Client: My target is a phosphotransferase system EIIB component type 2/3 domain-containing protein, with this sequence: MRKIRVLVACGGGIATSTFAAEEIAKIAKSIDVPVDIIKHPLADVQAIGKEFDVCFVTSKYSRDIGCEVVSVGGLITGLDEEGATNKIKDALGRANERVNQQS

My starting design is a 90-residue minibinder: SRRVLREFMRRAHNILENTDIDELGDKMIELGEEMARKAESSGEQRSLFSDMVNRIRAAQAQGGHDMNDRILDVVIEHSRMARAMYEAMQ

The predicted pose of the binder on its target:
Amino acid sequence: MRKIRVLVACGGGIATSTFAAEEIAKIAKSIDVPVDIIKHPLADVQAIGKEFDVCFVTSKYSRDIGCEVVSVGGLITGLDEEGATNKIKDALGRANERVNQQS
Amino acid sequence: SRRVLREFMRRAHNILENTDIDELGDKMIELGEEMARKAESSGEQRSLFSDMVNRIRAAQAQGGHDMNDRILDVVIEHSRMARAMYEAMQ
Repeated sequence: MRKIRVLVACGGGIATSTFAAEEIAKIAKSIDVPVDIIKHPLADVQAIGKEFDVCFVTSKYSRDIGCEVVSVGGLITGLDEEGATNKIKDALGRANERVNQQS
Repeated sequence: SRRVLREFMRRAHNILENTDIDELGDKMIELGEEMARKAESSGEQRSLFSDMVNRIRAAQAQGGHDMNDRILDVVIEHSRMARAMYEAMQ
């Protein structure tokens, strides 16, 4: 069983991306999914995306980067924190199933 | 007014969730210009929206491989400022 490799791409802002990474780490802990979280700007994600099991972005992102991409803008805006939390849980669960629980 | 800030936050959230990153800047400019017009009675709110629009336009004019990161930073910053302003109003 290995940690899920998580990419967080929230633009170039250090404070925003750190906040997002901390919240995602808390959510991962709440569902017992061990994660390694790496932050990168959006400009980098196409080059490195295949190295990760899931990527979280703060806006809709449709380009293929080699892993599942999930938009979590609601986490940052605060207008749908529950919806964003559920999306993160579901995405981490899918990644964990793909990596550690494949039948 | 407080209603303008709430409308902006709701519509900004919808744009972030439903508009691809390559179109985010244009959609947020349209929203910001509309919200600035609606906020005529509050100089602080008008400045919030006008500053967002001006900074997105500047990022588009500069271009570059990190243009979308800069646009996203502006959108997120101003969404959080609008929320802070909204919550400070009772």

Where do they meet?

Consultant: The binder's fourth helix lies against the target's C10–G13 stretch, L42, T58 and I76–G78. Its first helix reaches target L79 and K87, while the following loop and the start of the second helix run along target K60–R63. All structures and binding changes here are computed rather than measured, reflecting how a model rates each variant's predicted interface.

Client: With the starting design as the baseline, what do I21E and D73M do?

Consultant: The predicted effect is strongly negative. Binder I21 rests against target L42 and Y61, and binder D73 hydrogen-bonds to the backbone of target G12 and G13. The variant cannot be placed reliably on the target. A charge beside the nonpolar L42 and Y61 surface is a plausible cause, though the mutations are not separated.

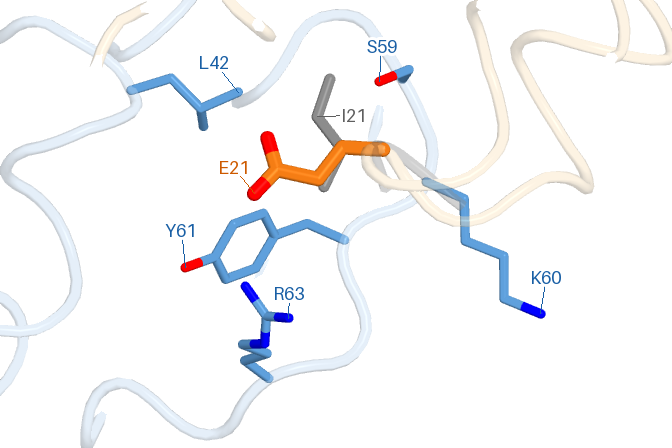
I21E is shown near target L42, Y61 and R63, with the old side chain gray, the new one orange and target residues blue. Dashes in these pictures mark polar contacts in a single prediction; a bond that most other predictions lack is treated as absent in the text.

Client: What about M9L in the first helix, with I21V in the second?

Consultant: They are predicted to be tolerated, without a gain, so the baseline stays. Valine keeps isoleucine's contacts with target L42 and Y61 and its backbone hydrogen bond to target K60. Leucine only grazes target L79, where methionine packs, and binder L72 loses target C10, apparently at little net cost.

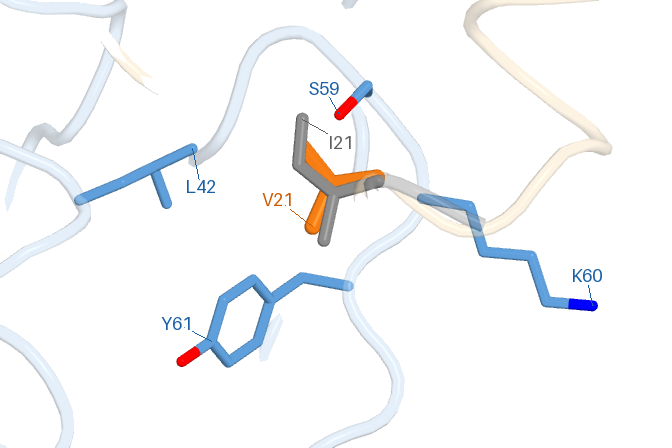
I21V is shown with target L42, S59, K60 and Y61.

Client: And D69K with L72Y, both in the fourth helix?

Consultant: This pair is predicted to be severely damaging. Binder D69 hydrogen-bonds to the backbone of target L42 and A43 at the start of a helix, a setting that suits a negative charge. Binder L72 fits against target C10, L42 and T58. No dependable arrangement emerges for the variant; the reversed charge, the bulky ring or both could be responsible.

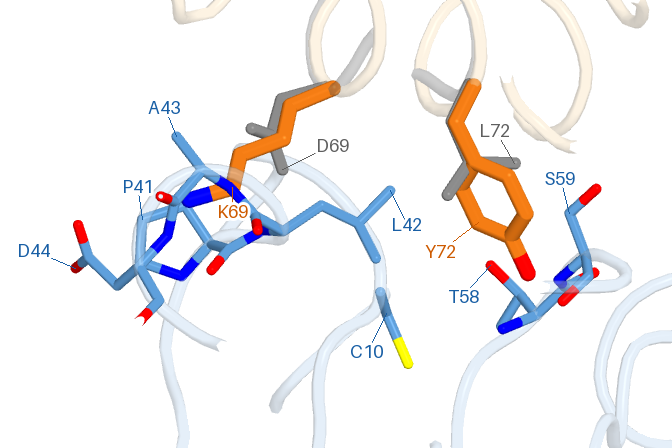
L72Y and D69K are overlaid on the baseline's pose, near target C10, L42, A43 and T58.

Client: How about T19V in the loop and R83K in the fourth helix?

Consultant: The predicted effect is positive, and this becomes the baseline. Binder residue 19 only brushes target S59 and K60 either way. Lysine gives up arginine's salt bridge to target E81 and hydrogen bonds to the T77 and G78 backbone, resting against G78 and L79. Binder H13 gains target D80, and binder S79 and R80 gain target T77, while contacts with target G73 and C10 disappear. A better seating along target T77–D80 may explain the gain, but neither mutation can be credited alone.

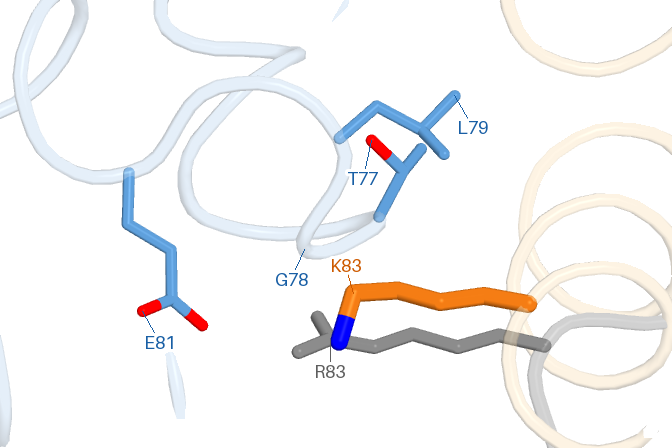
R83K is shown with target T77, G78, L79 and E81.

Client: From that baseline, what happens with D69P and I76M?

Consultant: They are predicted to be highly damaging. Binder I76 normally sits against target T58 and I76, but the variant has no trustworthy placement. Proline cannot reproduce aspartate's hydrogen bonds to the target backbone, and flexible methionine may fit less snugly than isoleucine.

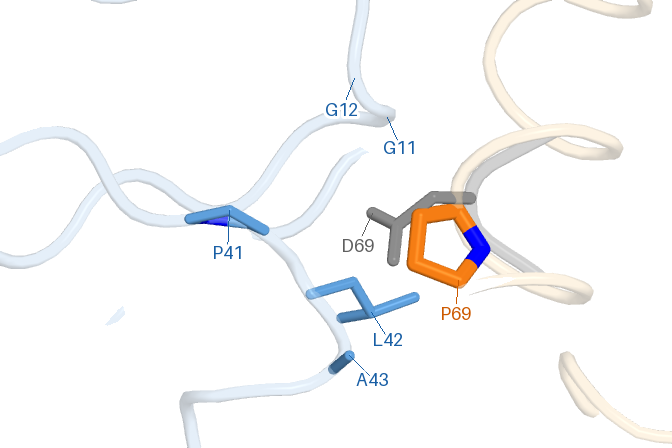
D69P is shown with target G11, P41, L42 and A43.

Client: What do two tryptophans, D20W and L72W, do?

Consultant: Their predicted effect is large and negative, and the binder's position becomes uncertain. In the baseline, binder D20 hydrogen-bonds from its loop to target S62, and binder L72 contacts target T58. Tryptophan lacks aspartate's hydrogen-bond acceptors and is probably too large for position 72.

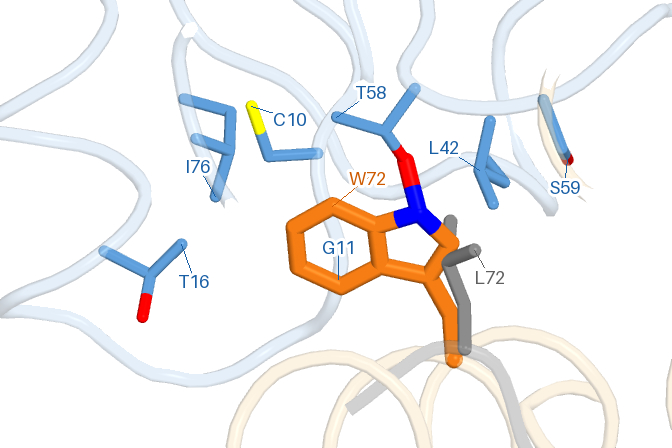
L72W is shown with target C10, T16, L42 and T58.

Client: And I21A together with L72M?

Consultant: The predicted effect is neutral, and neither is carried forward. Alanine loses the packing against target L42 and Y61 but retains the backbone bond to K60. Methionine keeps target T58 and also reaches L42, so its flexible chain may make up for some of that loss.

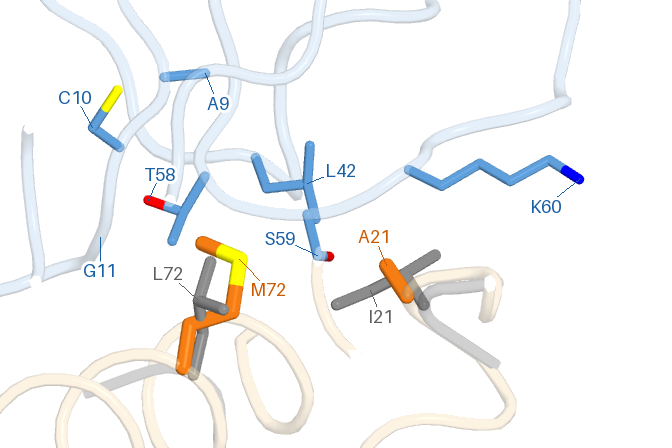
L72M and I21A are shown with target L42, T58 and K60.

Client: How does H13N, in the first helix, fare with D20K?

Consultant: The variant is predicted to be damaging. Asparagine keeps histidine's contact with target L79 but loses D80, and lysine drops aspartate's hydrogen bonds to the side chain and backbone of target S62. Binder K83 gains a salt bridge to target E81, which apparently cannot compensate.

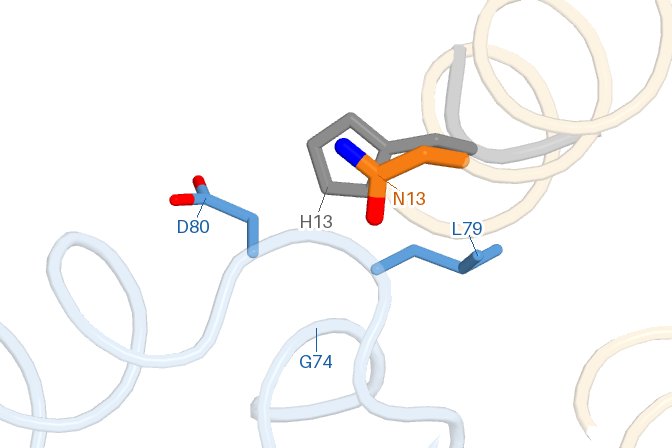
H13N is shown with target G74, L79 and D80.

Client: What about D20T and D69Y?

Consultant: A strongly negative effect is predicted, with no reliable model of the complex. Both binder aspartates accept hydrogen bonds from the target backbone, D20 at S62 and D69 at L42 and A43. The hydroxyls of threonine and tyrosine are probably poor substitutes for those compact carboxylates.

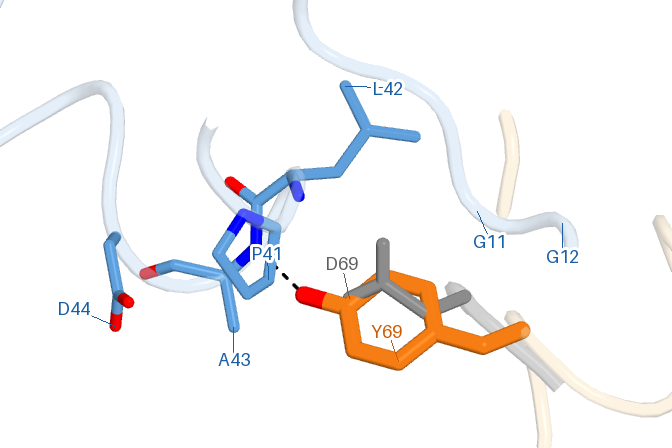
D69Y is shown with target G11, P41, L42 and A43.

Client: And E17F in the first helix, with I76V in the fourth?

Consultant: These are predicted to be very damaging. Phenylalanine gives up glutamate's salt bridge to target K87 and merely skims K60 and K87. The shorter valine still touches target I76 but no longer reaches T58. Lost charge pairing and lost packing could both contribute.

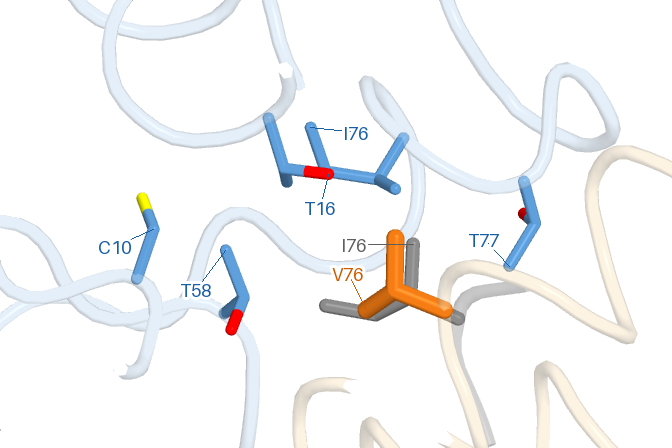
Binder I76V is shown with target T16, T58 and I76.

Client: What comes of L72A with K83Y?

Consultant: The predicted effect is sharply negative. Alanine hardly reaches target T58, where leucine packs. Tyrosine leaves lysine's place against target G78 and L79 for a glancing contact with T77, and binder D69 loses target G11. The fourth helix seems to lose support at both ends of its contact surface.

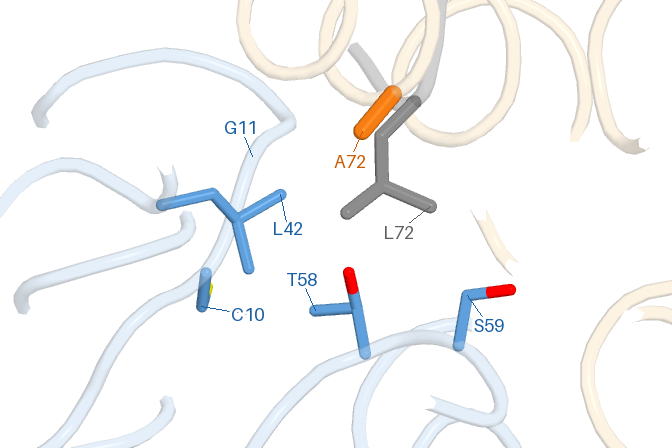
L72A is shown with target G11, L42 and T58.

Client: How about L16S, in the first helix, with K83F?

Consultant: That combination is predicted to be severely damaging. Serine keeps the backbone bond to target K60 but loses leucine's packing against S59. Phenylalanine, like tyrosine, abandons target G78 and L79. Contacts with target D80, I76 and T77 are lost elsewhere, suggesting a wider loosening.

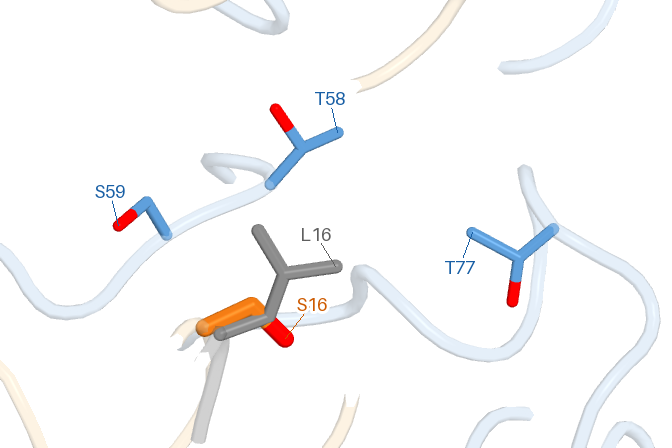
L16S is shown with target T58, S59 and T77.

Client: And the neighboring mutations L16P and E17K?

Consultant: Their predicted effect is strongly negative. Proline preserves the contacts with target S59 and K60 and adds a hydrogen bond to S59, although it may strain the helix. Lysine removes the salt bridge to target K87 and puts a positive charge near K60, which is likely unfavorable.

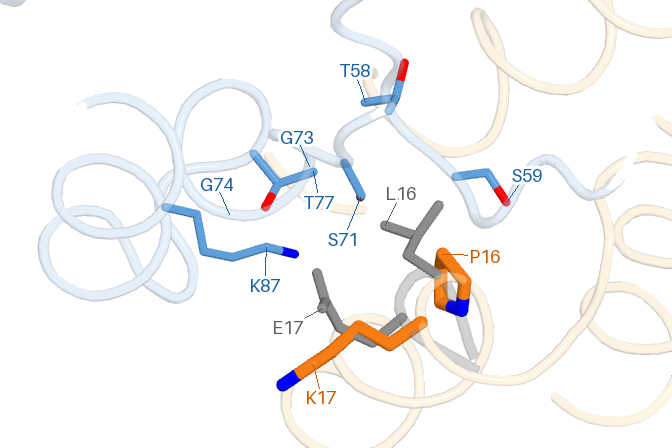
L16P and E17K are shown with target S59, G73, G74 and K87.

Client: What do L16A and L72F do?

Consultant: They are predicted to be highly damaging, and the model finds no convincing placement. The original leucines lie against target S59 and T58, respectively. Alanine may leave a gap at binder position 16, while a rigid ring may crowd position 72.

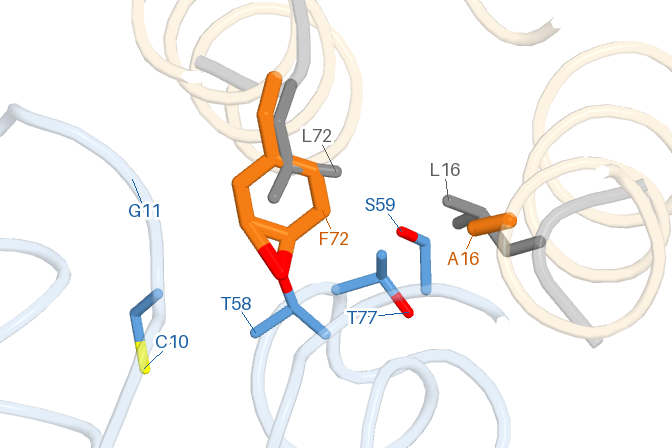
L72F and L16A are shown with target C10, G11, T58 and S59.

Client: What about R10K in the first helix and S79T in the fourth?

Consultant: The pair is predicted to be tolerated, leaving the baseline unchanged. Binder position 10 has no persistent contact with either side chain. Threonine keeps serine's contact with target T77 and adds target L79, without an evident benefit.

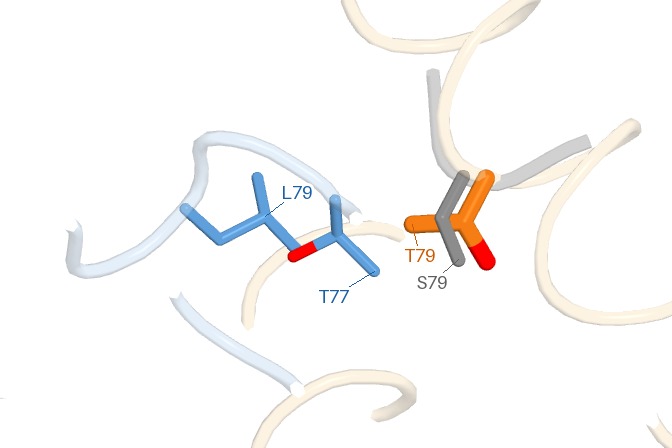
Binder S79T is shown with target T77 and L79.

Client: And L24P in the second helix, with D66E in the loop before the fourth?

Consultant: The predicted effect is large and negative. The contacts explain little: binder L24 only grazes target S59, and proline makes no lasting contact. Binder E66 gains target P41 and binder H65 bonds to target D44, while contacts with target D80 and L79 are lost. Proline may disrupt the binder's own helix.

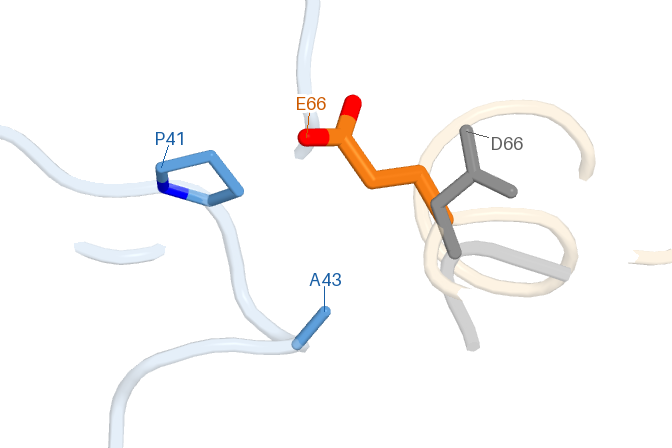
D66E is shown with target P41 and A43.

Client: How does I21V fare with D73L?

Consultant: This variant is predicted to be advantageous and becomes the baseline. Valine keeps target L42, Y61 and the K60 backbone bond, and adds S59. Leucine rests against target G12, giving up aspartate's G11 contact and hydrogen bonds to G12 and G13. Binder K83 trades target L79 for a hydrogen bond to the G78 backbone. Leucine may avoid the cost of burying a charge. Since I21V is neutral alongside M9L, D73L may matter more, but no variant isolates it.

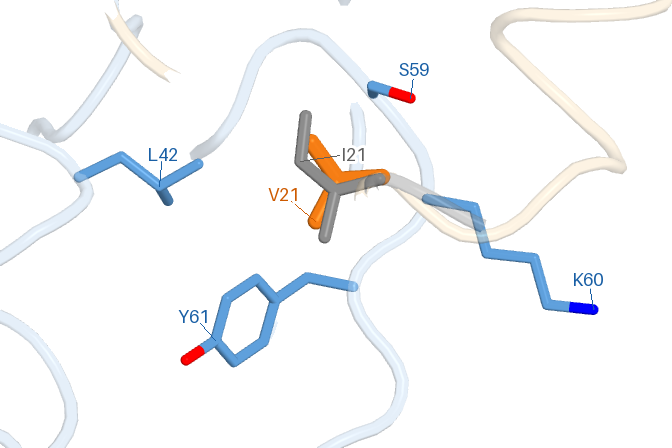
I21V is shown beside target L42, S59, K60 and Y61.

Client: Which design is best overall?

Consultant: The one carrying T19V, I21V, D73L and R83K, whose confidently predicted interface is far better than the start's: SRRVLREFMRRAHNILENVDVDELGDKMIELGEEMARKAESSGEQRSLFSDMVNRIRAAQAQGGHDMNDRILLVVIEHSRMAKAMYEAMQ

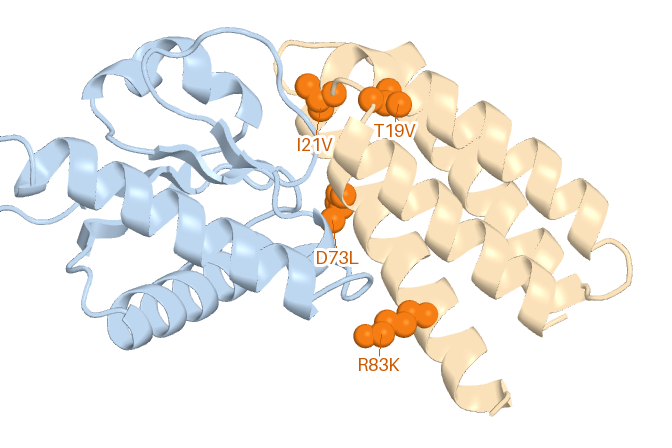
The whole final complex is shown with the target pale blue, the binder pale orange and side chains that differ from the start as orange spheres.

Client: So what does this target want from a binder?

Consultant: The mutations come in pairs, so individual roles are inferred. The predictions favor acidic anchors: binder D69 at the backbone of target L42 and A43, binder D20 at target S62, and binder E17 opposite target K87. Binder D22 pairs with target R63, but is never varied.

They also favor aliphatic packing: binder L16 against target S59, L72 and I76 against target T58, V21 against target L42 and Y61, and L73 over target G12. Methionine at 72 is tolerated together with alanine at 21. Binder H13 and K83 suit the target's G78–D80 loop.

The predictions disfavor variants that replace the anchors at binder positions 17, 20 or 69, put aromatic rings at 72 or 83, add a negative charge at 21, shrink 16, 72 or 76, or introduce proline into the helices.